# Recognizing a strand-and-helix surface on a DUF4926 protein

A protein surface that mixes aromatic rings, hydroxyls and carboxylates poses a double problem. A partner has to cover the apolar groups closely while leaving the polar ones able to bond, either to itself or to water. The surface in this case was formed by strands, loops and a helix of a DUF4926 domain-containing protein from Prochlorothrix hollandica, and the partner was a 63-residue minibinder.

Target sequence: MTYTTTLATTLQLFDLVVLNQDFPIDHLRRGEIGTVVEVFDQNSDRPAYEVEFIDDEGQPLALVTLTLDQLLPLTPTQYHRIQRIIQDLKALYAELDHTYPGNPTMVGIKTLERIETNPSLKQRITKAGKEAGLAAIEAALDHPAVTITMAGIKGFVEG

Starting binder: PPTLYLTKKEIDDLIASGEYVLLNRTRAGYIVVFDPEKDYTYAFEKDPDAPSDVPRTIPVEQR

The two are predicted to dock like this:
């Protein structure tokens, strides 16, 4: 795959995007992933995009009209990498919830230990973090251990 | 990319097998997938003139 990033300043139909700010009225958070489902004013110097935000199974959550300054483009390969990380972390949470029931602090600590002892997973998470993928991972995880998990991940991605 | 004519079942089977990565099932009825082997994105929609449940592709510009 050849990827040219520095000259692409417009989006096209069905491009993947990540929301770069919160929209509380629409119940959307920074990091939500969506696809462009319509392009408005594409011949202008500031096109508008209708974006359908999706869950990790590709089901629609919301439909919002946005401009490029509210969005980060995402390649399908980057999306695939992010989704695999989300699934791995969800599987860890499911396993560790059985080991430490009702103890999200321990689930978070043990999740970070499992990442540290899995260099492939750690490398994939670090790469996603350098591509601004951490917000997307955080937004997709619905678990009380997320705060601890993301704090630890942010520490090693930024350090 | 070439136009493809797959049934919904065939698309779902390709997603389940991992041959396609599901990107979005839009409210308008598109099924948008990525084929990582070919590096192509396909959007399937129901042709309004086709027999029921026979989706078709539309071209998606590749990067």
């Amino acid at each position: 795959m050849t990827y040219t990033t520095t000259l692409a300043t417009t989006l096209q139909l069905f491009d993947l995007v990540v929301l770069n700010q919160d929209f509380p009225i629409d119940h959307l958070r920074r990091g939500e992933i969506g696809t462009v489902v319509e392009v408005f004013d594409q011949n202008s110097d500031r096109p508008a995009y209708e974006v359908e935000f999706i869950d990790d199974e590709g089901q629609p959550l919301a439909l919002v009209t946005l401009t490029l300054d509210q969005l980060l483009p995402l390649t399908p390969t980057q999306y695939h990498r992010i989704q695999r990380i989300i699934q791995d972390l969800k599987a860890l949470y499911a396993e560790l919830d059985h080991t430490y029931p009702g103890n999200p602090t321990m689930v978070g600590i043990k999740t970070l230990e499992r990442i540290e002892t899995n260099p492939s997973l750690k490398q994939r998470i670090t790469k996603a973090g350098k591509e601004a993928g951490l917000a997307a991972i955080e937004a997709a995880l619905d678990h009380p251990a997320v705060t601890i998990t993301m704090a630890g991940i942010k520490g090693f991605v930024e350090g | 990319p070439p136009t493809l004519y797959l049934t919904k079942k065939e698309i779902d089977d390709l997603i389940a097998s991992g041959e396609y990565v599901l990107l979005n099932r839009t409210r308008a009825g598109y099924i948008v997938v990525f084929d990582p082997e070919k590096d192509y994105t396909y959007a399937f929609e129901k042709d309004p003139d086709a027999p029921s449940d026979v989706p078709r592709t539309i071209p998606v510009e590749q990067r």

All structures and binding effects described here were computed, not measured. Each variant was built from the best design so far, called the reference, and compared with it. The first reference was the starting binder, which could not be placed on the target with confidence.

## The binder's tail and central strands

With V60I installed, the binder was predicted to be inferior. This loop position near the C terminus gained only a methylene group. Neither form had a reliable binding mode, so no contact could account for the difference.

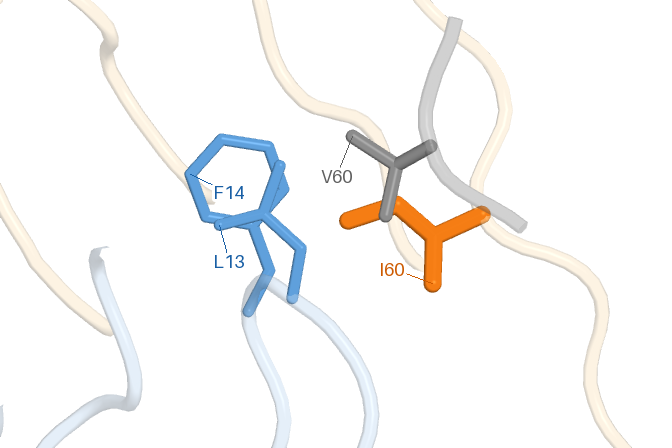
V60I near target Leu13 and Phe14, with the old side chain gray, the new one orange and target residues blue. In every panel, a dashed line is a polar contact in that particular model; the discussion ignores those that don't recur across predictions.

N24H/D39N seemed favorable to binding in the model, and this variant became the reference. A defined complex now emerged. His24, on the binder's second strand, hydrogen-bonded to target Thr35 and Glu52 and lay against both of them and Ile54. Imidazole plausibly suited this spot because it combines polar nitrogens with a flat face. Asn39, on the fourth strand, only grazed target Thr77. Since the mutations arrived together, this comparison could not divide the credit.

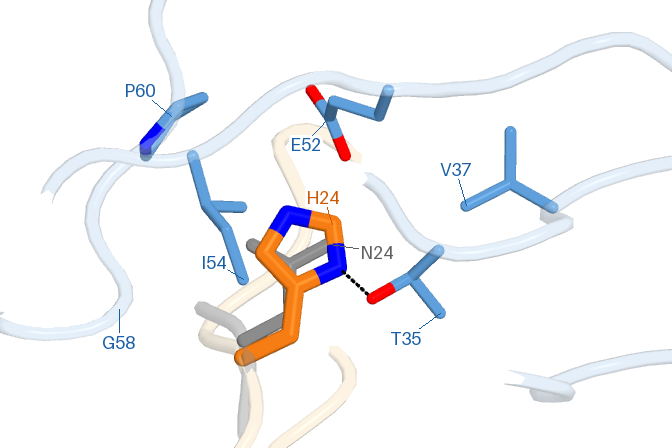
N24H with target Thr35, Val37, Glu52 and Ile54.

After R63Y, the predicted affinity was lower. The binder's terminal Arg63 had rested against target Asp15, forming a salt bridge with it and a hydrogen bond to the backbone of target Thr10. Tyrosine hydrogen-bonded to Asp15 and touched target Thr75, but a neutral phenol apparently could not make up for the lost ion pair and backbone bond.

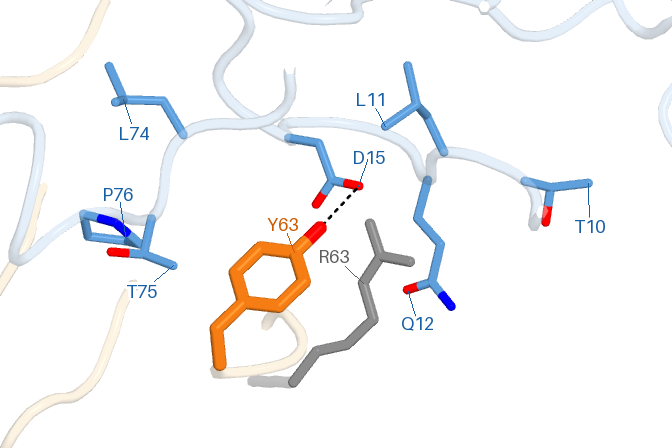
R63Y with target Thr10, Asp15 and Thr75.

With N39Y installed, the binder was predicted to be far inferior. Asn39 had made only glancing contact with target Thr77, yet the tyrosine variant had no dependable binding mode at all. The ring may have been too bulky beside the target helix, though no structure could confirm this.

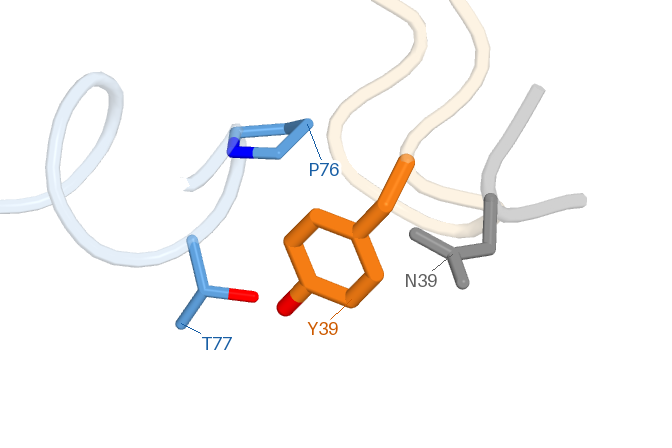
N39Y with target Pro76 and Thr77.

R63Q appeared unfavorable to binding in the calculation. Glutamine merely brushed target Asp15 and made neither the salt bridge nor the bond to Thr10. Both neutral replacements had fallen short, which suggested that arginine's positive charge and reach mattered here.

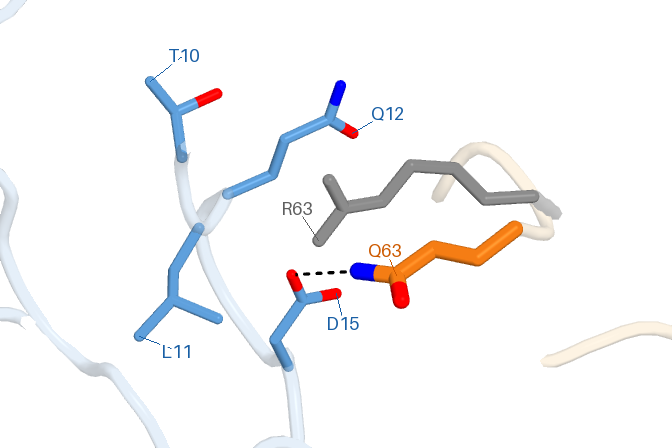
R63Q with target Thr10, Gln12 and Asp15.

## The periphery and the target helix

After P55Y, the predicted affinity was much higher, and the mutation was carried into the reference. Neither proline nor tyrosine at this position on the binder's fifth strand made lasting contact with the target. Elsewhere, binder Pro36 came to rest on target His80, and binder Glu61 on target Gln12. The effect was presumably indirect: proline lacks a backbone NH and fits poorly in many strands, so tyrosine may have steadied the fold.

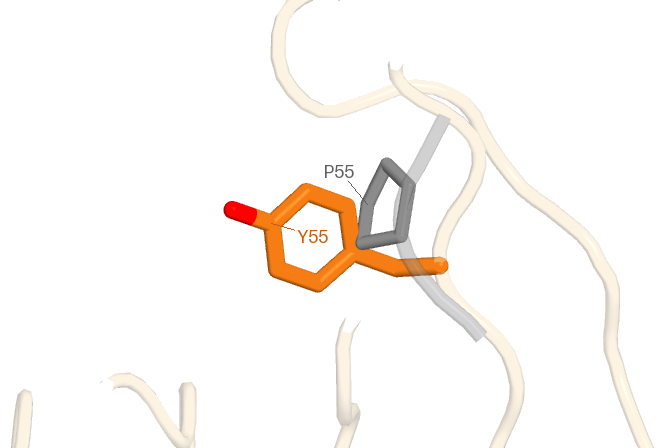
P55Y, with no target residue close enough to be drawn.

With P36S installed, the modelled binder was inferior. Serine in this loop gave up the contact that proline had made with target His80, and binder Phe34 parted from target Thr77. The rigid proline ring probably both supplied apolar surface and held the loop toward the helix.

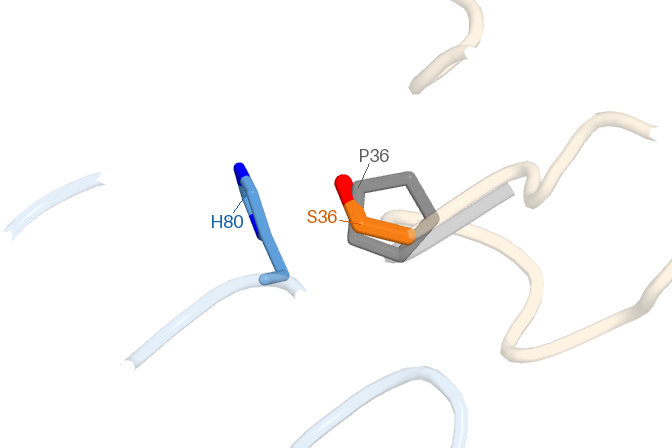
P36S with target His80.

V21S was computed to be strongly unfavorable to binding. Val21, on the binder's second strand, had nestled against Tyr79 and His80 of the target helix, whereas serine scarcely reached His80. The binder's Phe34 also lost target Thr77, and its Pro36 lost His80. A small hydroxyl side chain seemed a poor substitute for branched hydrocarbon against these rings.

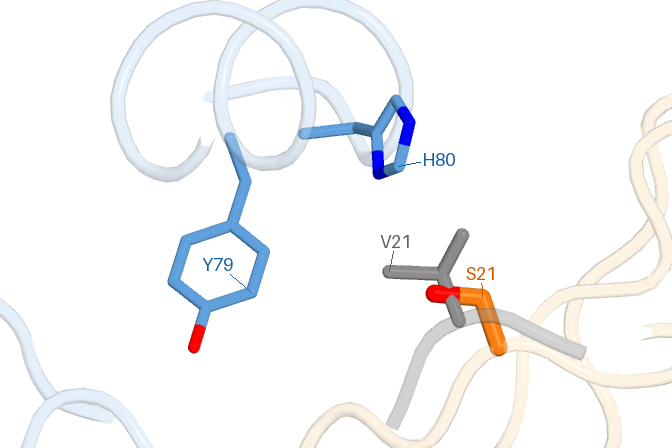
V21S with target Tyr79 and His80.

After H24N, the predicted affinity was much lower. Restoring the original asparagine kept the hydrogen bond and contact with target Thr35 but abandoned Glu52 and Ile54. A new hydrogen bond from binder Asn39 to target Thr77 did not compensate. This reversion isolated His24 and indicated that the histidine contributed in its own right.

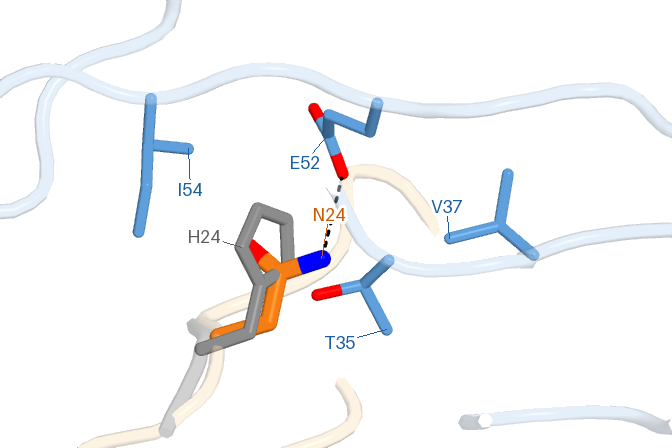
H24N with target Thr35, Glu52 and Ile54.

With V21N installed, the binder was predicted to be markedly inferior. Asparagine still touched target His80 but left Tyr79. The binder's Phe34 and Pro36 again lost their helix contacts, and its Thr26 separated from target Val37. Like serine, the amide appeared too polar for this position.

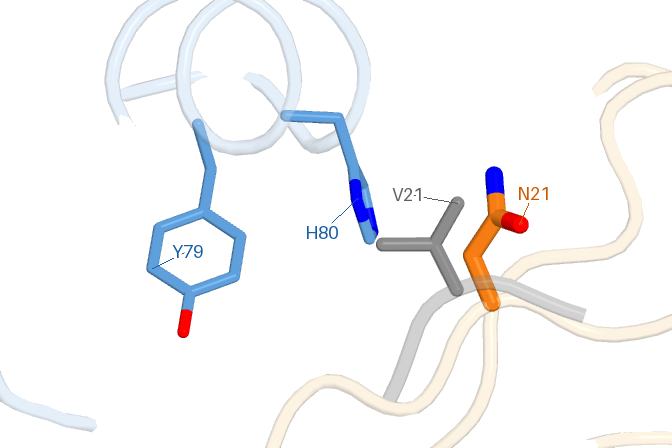
V21N with target Tyr79 and His80.

V21I also seemed unfavorable to binding in the model, though less severely. Isoleucine kept target His80, but the Tyr79 contact and those of binder Phe34 and Pro36 disappeared. The results at position 21 implied that apolar character helped but was not sufficient, and that valine's exact size mattered too.

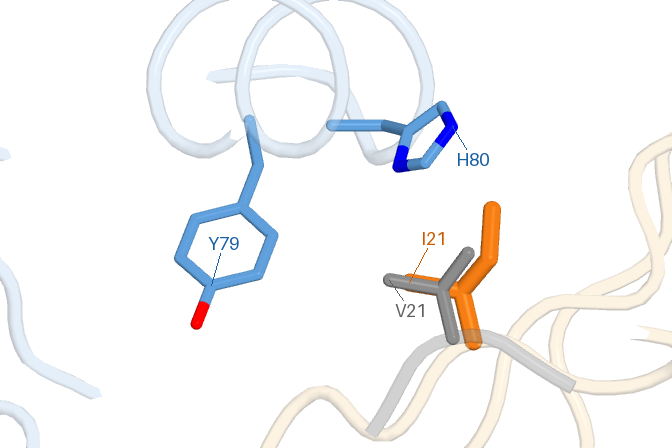
V21I with target Tyr79 and His80.

## Around target Phe14 and Leu16

After A43M, the predicted affinity was much lower. Methionine, like alanine at this site on the binder's fourth strand, touched target Phe14, but binder Tyr30, Ile58 and Val60 all lost hold of that ring. New contacts from binder Phe34 to target His80 and from binder Asn39 to target Thr77 did not offset this. Alanine's smallness probably left room for its neighbors to close around the phenyl group.

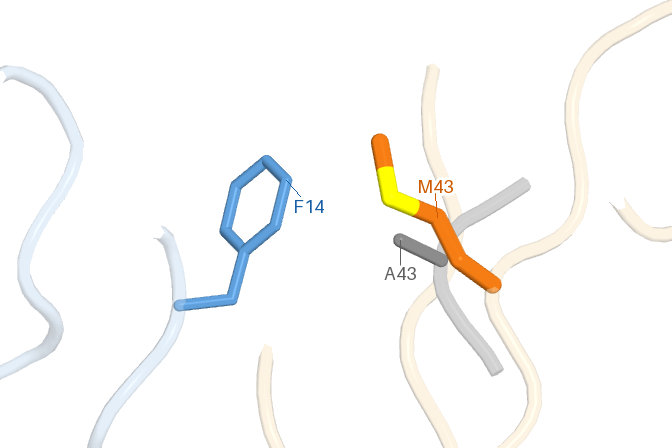
A43M with target Phe14.

With S52E/V60F installed, the binder was expected to be far inferior. Its loop position 52 had no persistent target contact in either form, and Phe60 met target Phe14 as valine had. Binder Arg25 gained a main-chain hydrogen bond with target Gly58, while binder Phe34 and Pro36 lost Thr77 and His80 on the helix. The larger ring may have shifted the binder, but its effect could not be separated from that of the added charge.

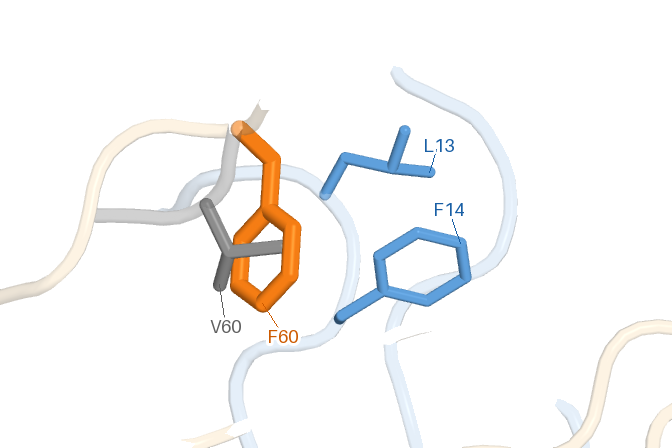
V60F with target Leu13 and Phe14.

L23M/P36L appeared unfavorable to predicted binding. Met23, on the binder's second strand, kept leucine's contacts with target Leu16, Pro76 and Tyr79, and Leu36 still touched target His80. The losses lay elsewhere, between binder Thr26 and target Val37 and between binder Phe34 and target Thr77. The more flexible side chains may have seated the binder differently, although neither could be singled out.

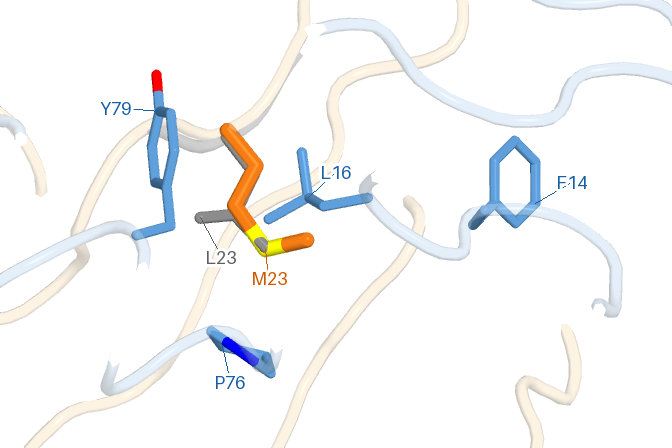
L23M with target Phe14, Leu16, Pro76 and Tyr79.

After V32L, the predicted affinity was higher, and this variant became the reference. Both residues, on the binder's third strand, lay against target Phe14, so the contacts alone did not explain the gain. Leucine's extra reach may have filled the space beside the ring more snugly.

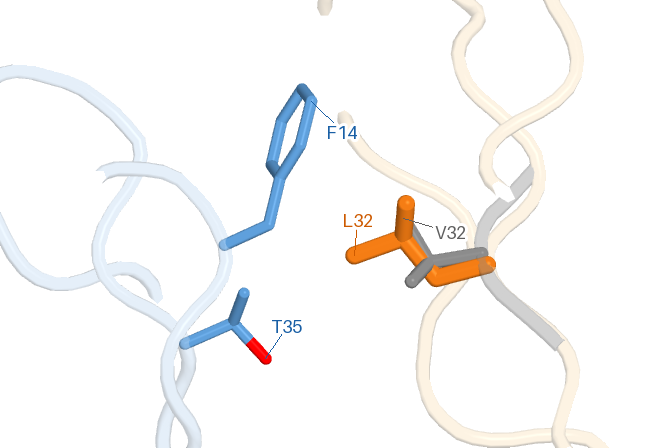
V32L with target Phe14 and Thr35.

## Across the target's strands

With H24N installed in this new reference, the binder was again predicted to be inferior, though by less than before. Asparagine hydrogen-bonded to target Thr35 and this time retained Ile54, but it still missed Glu52. Engagement of that carboxylate was the feature lost in both reversions, and so the likeliest source of histidine's advantage.

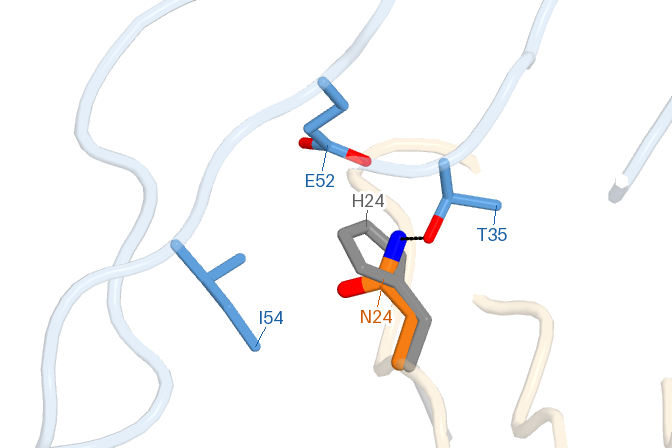
H24N with target Thr35, Glu52 and Ile54.

Y30V seemed essentially inconsequential for binding in the model, and the reference kept its tyrosine. Valine at this position on the binder's third strand touched target Phe14 just as tyrosine had. A modest apolar surface apparently sufficed, with no evident need for the ring or its hydroxyl.

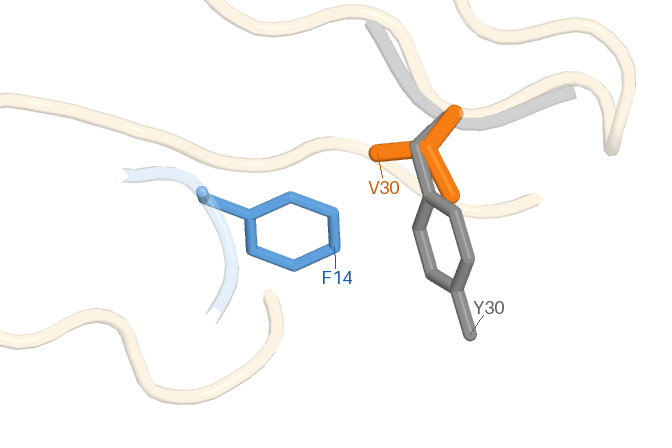
Y30V with target Phe14.

After L23R, the predicted affinity was lower. Arginine stayed against target Leu16 and Tyr79 and hydrogen-bonded to target Thr35 and the Phe14 backbone. Binder Arg25 also gained a main-chain bond with target Gly58, and binder Arg63 pressed against target Asp15. However, position 23 lost target Pro76, and binder Val21 lost Tyr79. The new bonds probably did not repay the looser packing and the cost of stripping water from a charge in an apolar niche.

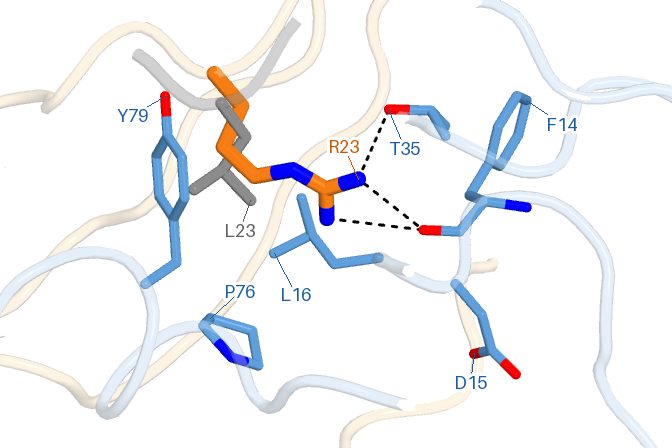
L23R with target Phe14, Leu16, Thr35, Pro76 and Tyr79.

## What the surface asks of a binder

The best design carried N24H/V32L/D39N/P55Y. It was predicted to bind far better than the starting sequence, and its interface was modelled with confidence.

Final binder: PPTLYLTKKEIDDLIASGEYVLLHRTRAGYILVFDPEKNYTYAFEKDPDAPSDVYRTIPVEQR

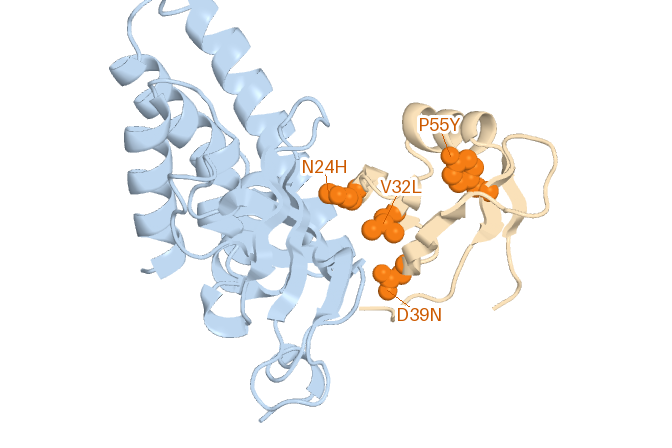
The final complex, with the target pale blue, the binder pale orange and side chains that differ from the start as orange spheres.

The predictions favored an apolar enclosure around target Phe14, built from binder Tyr30, Leu32, Ala43, Ile58 and Val60. Leucine was preferred to valine at 32, a small side chain suited 43, and position 30 accepted either tyrosine or valine. Along the target helix, they favored valine at binder position 21 against Tyr79 and His80, and leucine at 23 against Leu16, Pro76 and Tyr79. Binder Phe34 covered Pro76, Thr77 and His80, and its contact with Thr77 was lost in many of the weaker variants, although it was never mutated itself.

The favored polar groups each had a specific partner. Binder His24 spanned target Thr35 and Glu52, the positive charge of binder Arg63 met target Asp15, and the compact Asn39 of the binder hydrogen-bonded to target Thr77 in the final model. Behind these contacts, tyrosine was preferred to proline at binder position 55, and proline to serine at 36.

The predictions argued against polar or larger residues at 21, a charge at 23, asparagine at 24, bulk at 39 or 43, and neutral replacements at 63. Across the site, they favored close fit among neighboring side chains, and an extra hydrogen bond did not make up for disturbing it.